A phenylalanine sits on a helix in the middle of this binding site, with other aromatic and aliphatic side chains around it and positive charges on the neighbouring loops. The site belongs to a bacterial NADH dehydrogenase, and the binder is a 65-residue miniprotein whose first and third helices face it. All structures and outcomes here are computed predictions that no experiment has verified.

Target sequence: MEVEVEFIDEMINGYNRDKRAIVSMLQDIQDKYYYLPEDTLAYLSSAMEVPISLLYGFATFYRTFSLQPRGKHPISVCMGTACHVRGAGRIIEKIEREIDIKLGETSDDLLYSLDEVHCLGCCGLAPVVTVGDDLYGKITVTKIPGILKKYKTSKEEPVSQID

Starting binder sequence: SPEMEAVFGLLHHLALSERQRQRALAYRDLYEEYERQGDPAGAQRARNAMYDLIFEYYEEREAAQ

Computed backbone of the complex, before any changes:
């Protein structure tokens, strides 16, 4: 079953089934899955007896929520004018090869997502790449593997995988 | 707070009637005033009023289908 009903029910009970905790519930779902799964939202709508359109209202207008499967470590490459001129396209191509995805995609292991953004307001640092909350300015193609390696180890499965 | 940013953003986006919009602005002003005064009970009441307005809006839309 794709919906983890026990998790959702425990979350709802933890908020005393308070409809006014709905944003907090969406944040808990986002923290667990890194996006808001459609079938999970449908279950939440039914369980809380709130319109599904309300949930999508919050999901579409609050920046931190995502309705699309996202990687645990979202990568954004600035494609503003300064970054584009200074080779942001080559940075994107290097990342695509390194993690074997295309711009706009999420890796099969759900570790990374790759997107472009327009102007981050950091033109003096061009080219700029962000990974989650981390910002890397004046980035070069040769630095990309080292940066991405930092996030592979932080995704590790539980220690029981040693066997 | 990230929660209140979501609430303010959604209320700003919704196609509220003029009366609903005046209520939303009044509740936001009350929330911000209670926060400045350090009155958490007042802030909570204003927060709840904003949620109730959002619920009211969507329930009216769903019922009109």
């Amino acid at each position: 079953m794709e919906v983890e009903v026990e998790f959702i029910d425990e979350m709802i009970n933890g908020y005393n089934r308070d409809k006014r905790a709905i944003v907090s519930m969406l944040q808990d779902i986002q923290d667990k899955y890194y996006y808001l799964p459609e079938d999970t939202l449908a279950y939440l709508s039914s369980a809380m007896e709130v319109p599904i359109s309300l949930l999508y209202g919050f999901a579409t207008f609050y920046r931190t929520f995502s309705l699309q499967p996202r990687g645990k470590h979202p990568i954004s490459v600035c494609m503003g004018t300064a970054c584009h001129v200074r080779g942001a396209g080559r940075i994107i191509e290097k990342i695509e090869r390194e993690i074997d995805i295309k711009l706009g995609e999420t890796s099969d292991d759900l570790l990374y997502s790759l997107d472009e953004v327009h102007c981050l307001g950091c033109c003096g640092l061009a080219p700029v790449v962000t990974v989650g909350d981390d910002l890397y300015g004046k980035i070069t193609v040769t630095k990309i593997p080292g940066i991405l390696k930092k996030y592979k180890t932080s995704k590790e499965e539980p220690v029981s995988q040693i066997d | 707070s990230p929660e209140m940013e979501a609430v303010f953003g959604l209320l700003h986006h919704l196609a509220l009637s003029e009366r609903q919009r005046q209520r939303a602005l009044a509740y936001r002003d009350l929330y911000e005033e209670y926060e400045r005064q350090g009155d958490p009970a007042g802030a909570q009441r204003a927060r709840n009023a904003m949620y109730d307005l959002i619920f009211e809006y969507y329930e009216e839309r769903e019922a009109a289908q």

Each design is made from the current lead and compared with it, beginning with the starting binder.

## Design 1: positions 10 and 62

How is binding affected by L10A and E62A? Negatively, according to the prediction. In the current lead, L10 rests on the target's G57 and F58, and the binder's E62 lies against target P51. Glycine has no side chain, so it leaves room that a leucine can fill. Alanine probably reaches too short a distance at one or both positions, though the new complex is too uncertain to inspect. Neither mutation is kept.

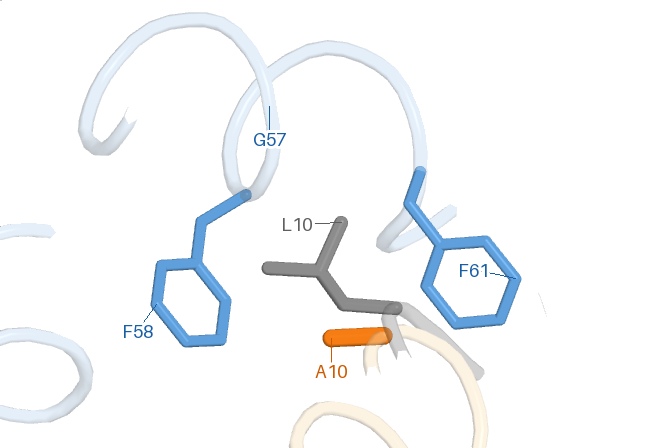
L10A beside target G57, F58 and F61, with the old side chain in gray, the new one in orange and target residues in blue. Only one of the repeated predictions is pictured each time, with dashes for its possible hydrogen bonds; the text goes by what most predictions agree on, which may be fewer bonds.

## Design 2: positions 13 and 47

What is the expected effect of H13V and R47W? They are expected to diminish binding greatly. The binder's H13 touches the ring of target F61, while its R47 hydrogen-bonds to the backbone of target R20. Valine lacks histidine's flat face, and tryptophan lacks arginine's flexible reach. Either could explain why the model cannot place this design reliably, and the starting binder stays.

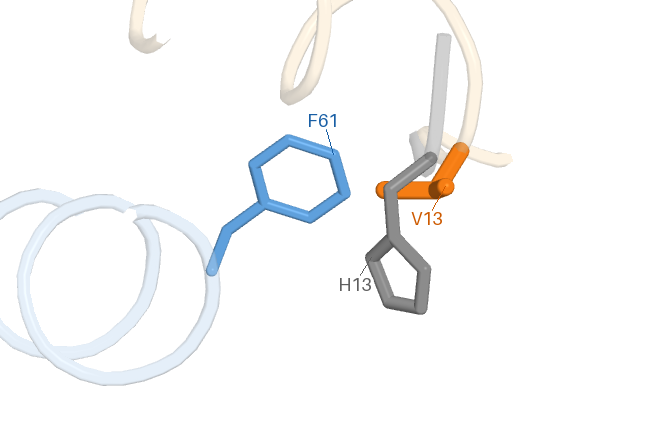
H13V next to the target's F61.

## Design 3: positions 3, 13 and 48

Should a design with E3F, H13Y and N48Q bind worse than the current lead? Yes, it is predicted to bind far worse. The three original residues touch target V23, F61 and R20, respectively. Every replacement is larger, so crowding is plausible, but there is no dependable structure to confirm it. All three are dropped.

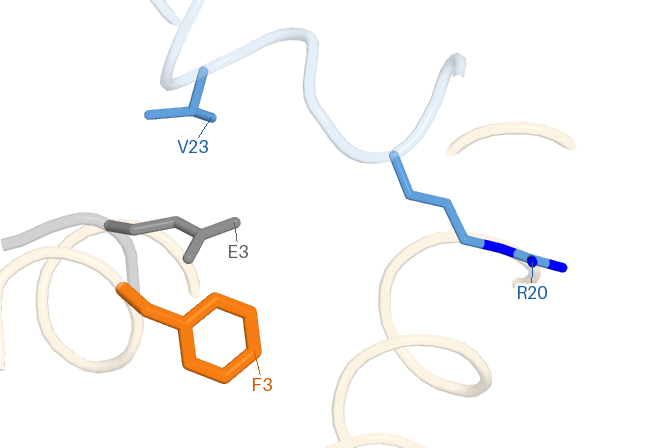
E3F near target R20 and V23, with the variant laid onto the earlier design's pose.

## Design 4: positions 5, 52 and 62

What verdict describes the predicted consequence of E5H, D52K and E62D for binding? Decline, and a large one. The binder's D52 forms a salt bridge with target R20, and lysine would turn that attraction into repulsion. This is the likeliest cause, since binder E5 only grazes target Y62, although shortening binder E62 beside target P51 could also matter. The model finds no convincing arrangement, and the design is set aside.

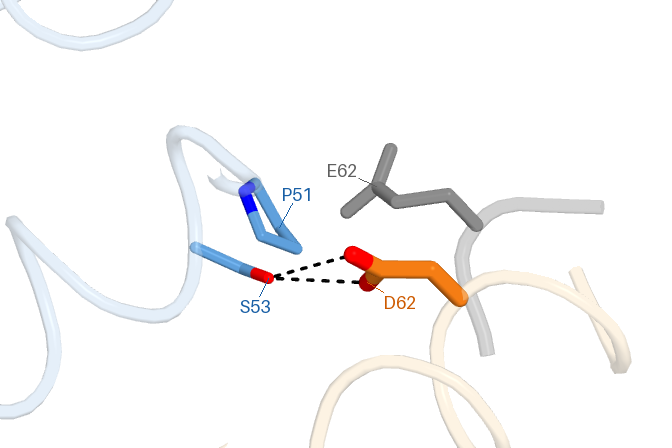
E62D beside the target's P51 and S53.

## Design 5: positions 10, 55 and 58

How do L10I, F55Y and Y58I affect binding? Hardly at all, in the model. The binder's I10 retains target G57 and F58 and adds L54 and F61. Its Y55 keeps the old ring's contacts with target K19 and L54, reaches V50 and hydrogen-bonds to the K19 backbone. However, binder Y58 covers target P51, S53 and L54, whereas I58 touches only P51. Gains and losses may cancel, and the current lead is unchanged.

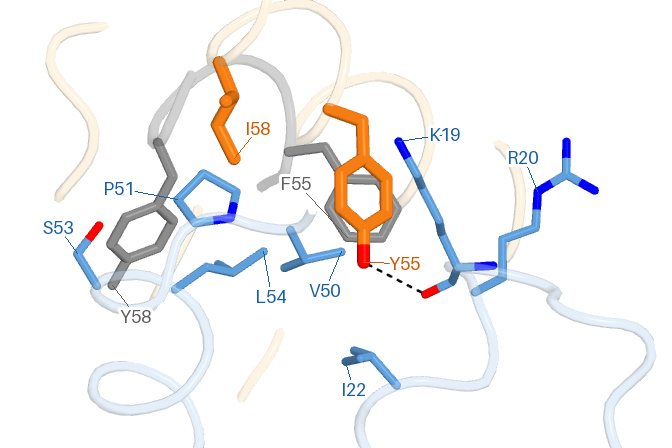
F55Y and Y58I with target residues including K19, V50, P51, S53 and L54.

## Design 6: positions 7 and 55

What should we expect from V7L together with F55Y? The pair is expected to enhance binding. The binder's V7 scarcely reaches target F58, while leucine, one carbon longer, settles against the ring. Binder Y55 again adds target V50 and a hydrogen bond to the K19 backbone, showing how tyrosine can serve both a greasy patch and a polar loop.

Elsewhere, binder Y51 gains contact with target I22 and a hydrogen bond to the R20 backbone, while binder R47 loses its own bond there. The credit cannot be divided between the mutations, and both enter the current lead.

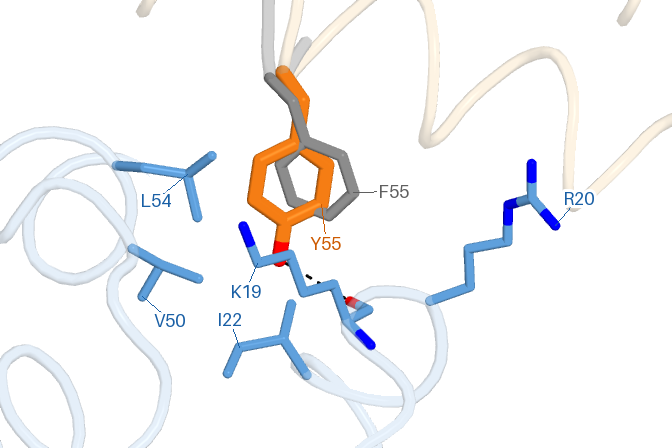
F55Y among the target's K19, R20, I22, V50 and L54.

## Design 7: positions 11, 45, 55 and 56

Would L11A, R45A, Y55F and E56R leave binding weaker than in the current lead? Yes, far weaker by prediction. Only position 55 has steady contact with the target, and removing its hydroxyl costs the bond to target K19 and the contact with V50. The binder's first helix also changes its fit, with A6 losing target V23 and F58. Y55F is a reasonable suspect, but the other three could act through the binder's fold. The design is discarded.

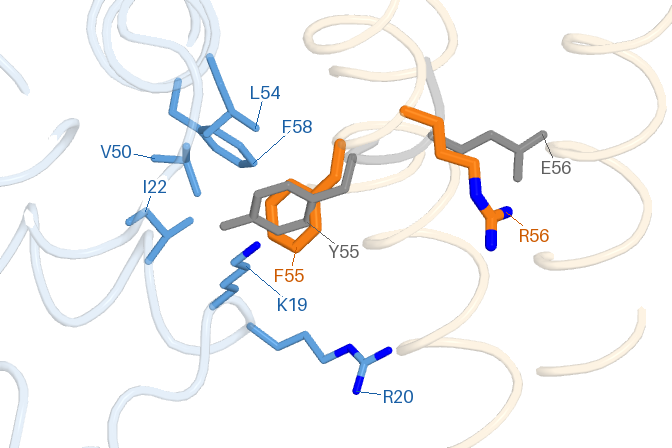
Y55F and E56R with target residues including K19, R20, V50 and L54.

## Design 8: positions 7 and 10

What is forecast for binding with L7F and L10E? Decline, by a wide margin. Both binder leucines lie against target F58, and L10 also covers G57. Glutamate would bury a charge on this nonpolar surface, and phenylalanine may be too bulky beside it. Both explanations are inferences, because the binder's placement becomes uncertain. The leucines stay.

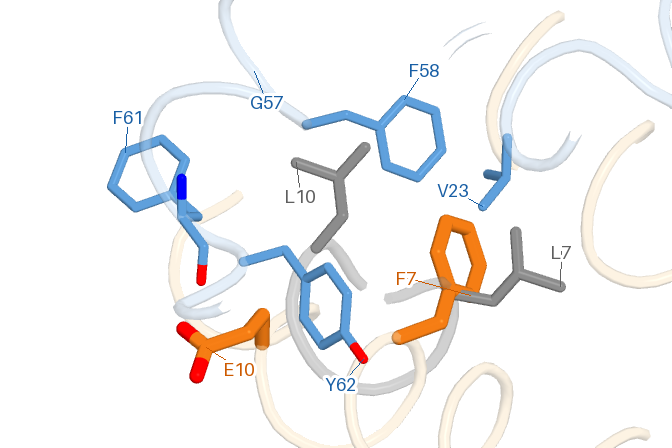
L10E and L7F near target G57, F58, F61 and Y62, with the variant overlaid on the earlier design's pose.

## Design 9: positions 2 and 49

How does binding respond to P2E and A49T? Very negatively, the model predicts. Binder position 2 keeps its backbone hydrogen bond to target Y62, and position 49 has no lasting target contact before or after. The contacts do not explain this result. Threonine suits a helix less well than alanine, which may contribute. The current lead stands.

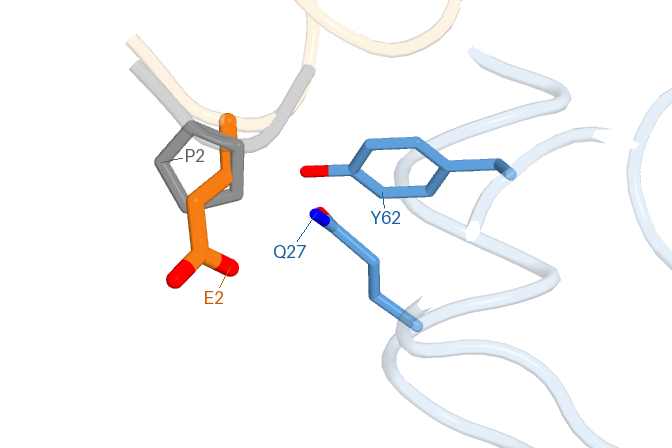
P2E beside the target's Q27 and Y62.

## Design 10: positions 2, 3, 16 and 32

What effect is expected from P2E, E3L, L16T and E32Y? They are expected to strengthen binding. This time the binder's E2 gives up the backbone bond, leans on target Y62 and forms a salt bridge with target R63. Binder L3 offers target V23 a hydrophobic partner in place of a charged one. The binder's Y51, I54 and Y55 all gain contact with target F58, although its A6 loses V23 and F58.

Binder T16 and Y32 make no steady target contact. Since P2E also appears in design 9, it is evidently no guarantee of a gain. All four mutations are carried forward together.

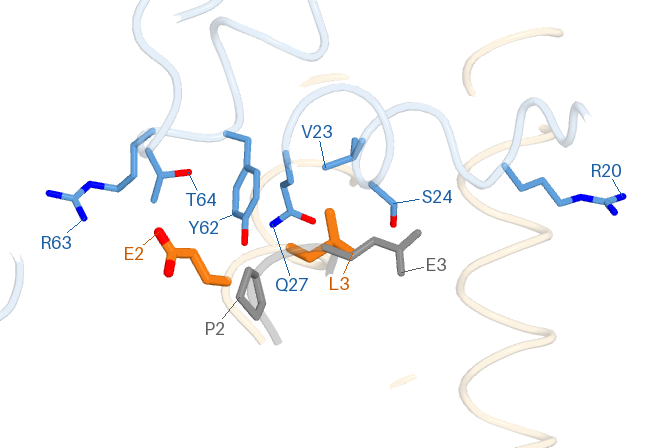
E3L and P2E with target residues including V23, Y62 and R63.

## Design 11: positions 3, 7, 10 and 48

Is a design carrying L3M, L7I, L10Y and N48Y likely to bind worse than the current lead? Yes, the prediction is much worse. The three binder leucines cover target V23, G57, F58 and F61, and binder N48 meets target R20. Two large tyrosines may overfill these spaces, but the model gives no trustworthy complex to check. None of the mutations is adopted.

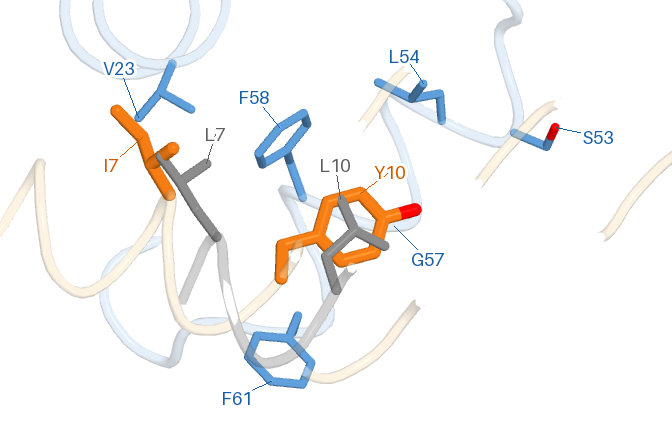
L10Y and L7I with target residues including V23, G57, F58 and F61.

## Design 12: positions 13 and 51

Which word sums up predicted binding after H13R and Y51D? Decline, and a steep one. The binder's Y51 spans target R20, I22, V23 and F58. Aspartate might seem a good partner for that arginine, but it cannot replace a broad ring over the nonpolar residues. H13R also removes the ring facing target F61. Either loss could account for the poorly defined complex, and the current lead remains.

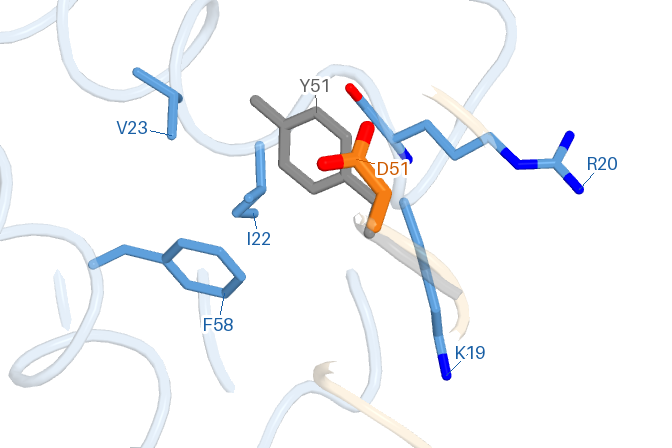
Y51D near target R20, I22, V23 and F58, with the variant placed on the earlier design's pose.

## Design 13: positions 2, 7, 51 and 55

How is binding changed by E2P, L7T, Y51F and Y55F? Much for the worse, as modelled. Binder P2 has no steady target contact, and its neighbour L3 loses target V23. Binder T7 gains a hydrogen bond to target Y62 but leaves F58. The binder's F51 loses target R20 and I22, while its F55 loses F58 and the bond to K19. One new hydrogen bond apparently cannot repay so much lost contact, and the design is dropped.

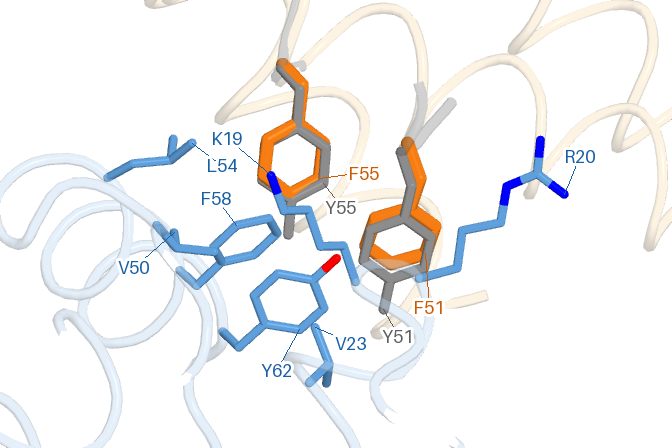
Y55F and Y51F with target residues including K19, R20, V23 and F58.

## Design 14: positions 11, 56 and 57

What are L11A, E56R and Y57F expected to do to binding? They are expected to improve it. None of these binder positions steadily touches the target, and elsewhere binder Y51 loses target I22 and binder I54 loses target L54. The contacts therefore offer no explanation, though an effect on the binder's own fold is possible. L11A and E56R also appear in design 7, so that decline may stem from their companions or the different background. All three mutations join the current lead.

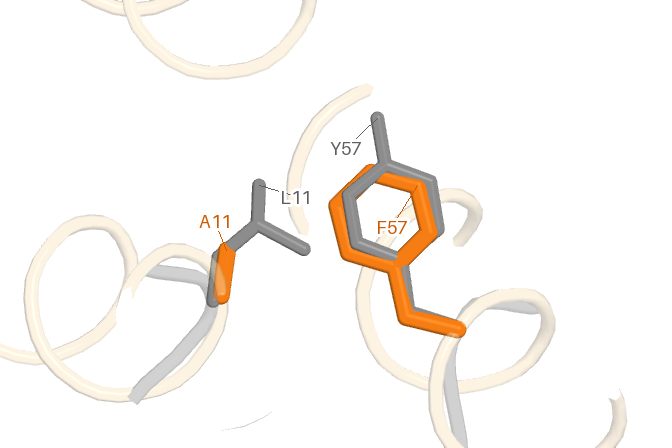
L11A and Y57F, with no target residue close enough to be drawn.

## Design 15: positions 20, 23 and 59

Should the binder mutations Q20R, R23M and E59D weaken binding? Yes, a large loss is predicted. These positions have no stable target contact in either design, so the interface gives no reason. Altered charges, or aspartate's poor fit to a helix, might unsettle the bundle. The mutations are left behind.

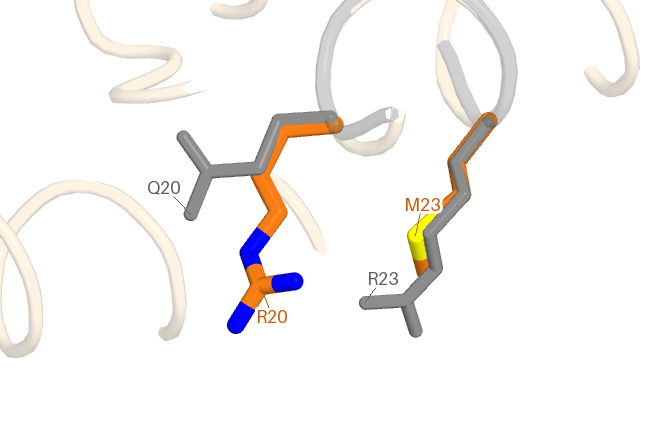
The binder's Q20R and R23M, with no target residue near enough to show.

## Design 16: positions 2, 13 and 58

What verdict captures the computed effect of E2M, H13W and Y58V on binding? Decline, and a severe one. The binder's Y58 lies across target P51 and L54 and hydrogen-bonds to S53, and valine has neither its reach nor its hydroxyl. Tryptophan may also crowd target F61, while methionine changes the partner of target Y62. Without a reliable complex these causes cannot be separated, and the design is not kept.

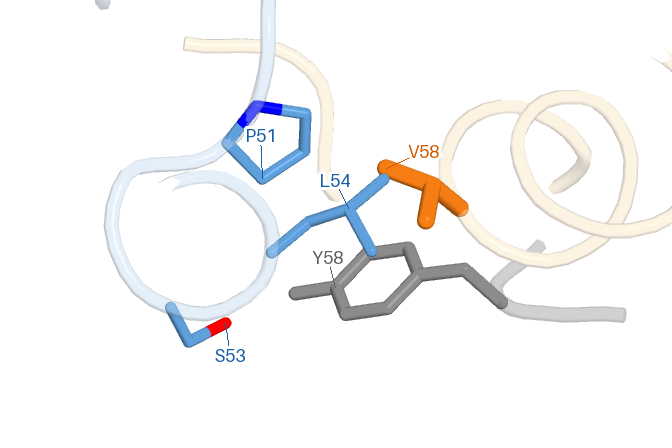
Y58V near target P51, S53 and L54, with the variant superimposed on the earlier design's pose.

## The resulting binder

Design 14 is the best overall, with a confidently modelled interface and far better predicted binding than the starting binder. It carries P2E, E3L, V7L, L11A, L16T, E32Y, F55Y, E56R and Y57F.

Final binder sequence: SELMEALFGLAHHLATSERQRQRALAYRDLYYEYERQGDPAGAQRARNAMYDLIYRFYEEREAAQ

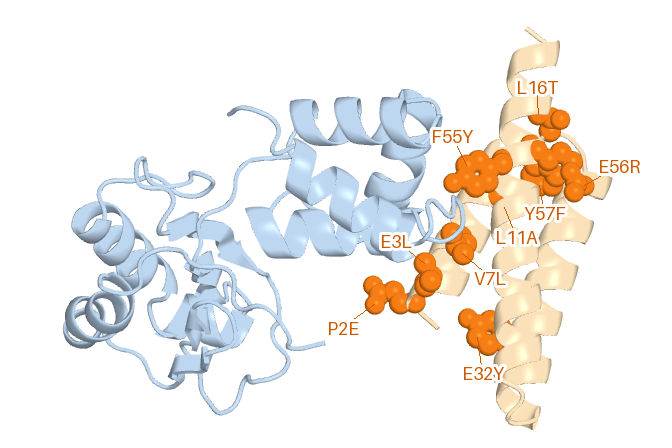
The whole final complex, with the target in pale blue, the binder in pale orange and side chains that differ from the start as orange spheres.

## What this target wants

Every design changes several residues, so each position's preference is an inference. The predictions favor a hydrophobic cover over the target's F58, supplied by the binder's L7, L10, Y51, I54 and Y55. On the binder's first helix, they favor medium aliphatic side chains at positions 3, 7 and 10, with isoleucine apparently tolerated at 10. Binder E2, A6 and H13 complete that face against target F61 and Y62, and every design that replaces H13 fares far worse.

On the third helix, the predictions favor tyrosines. Binder Y51 links target R20, V23 and F58, while binder Y55 and Y58 combine ring packing with hydrogen bonds to the target's K19 backbone and S53, respectively. An acidic side chain at binder position 52 suits target R20.

The predictions argue against reversing that charge, putting charges at binder positions 10 or 51, shrinking L10 or the tyrosines, and crowding the first helix's contact face with large rings. They also favor checking mutations away from the interface, which can shift modelled binding in either direction.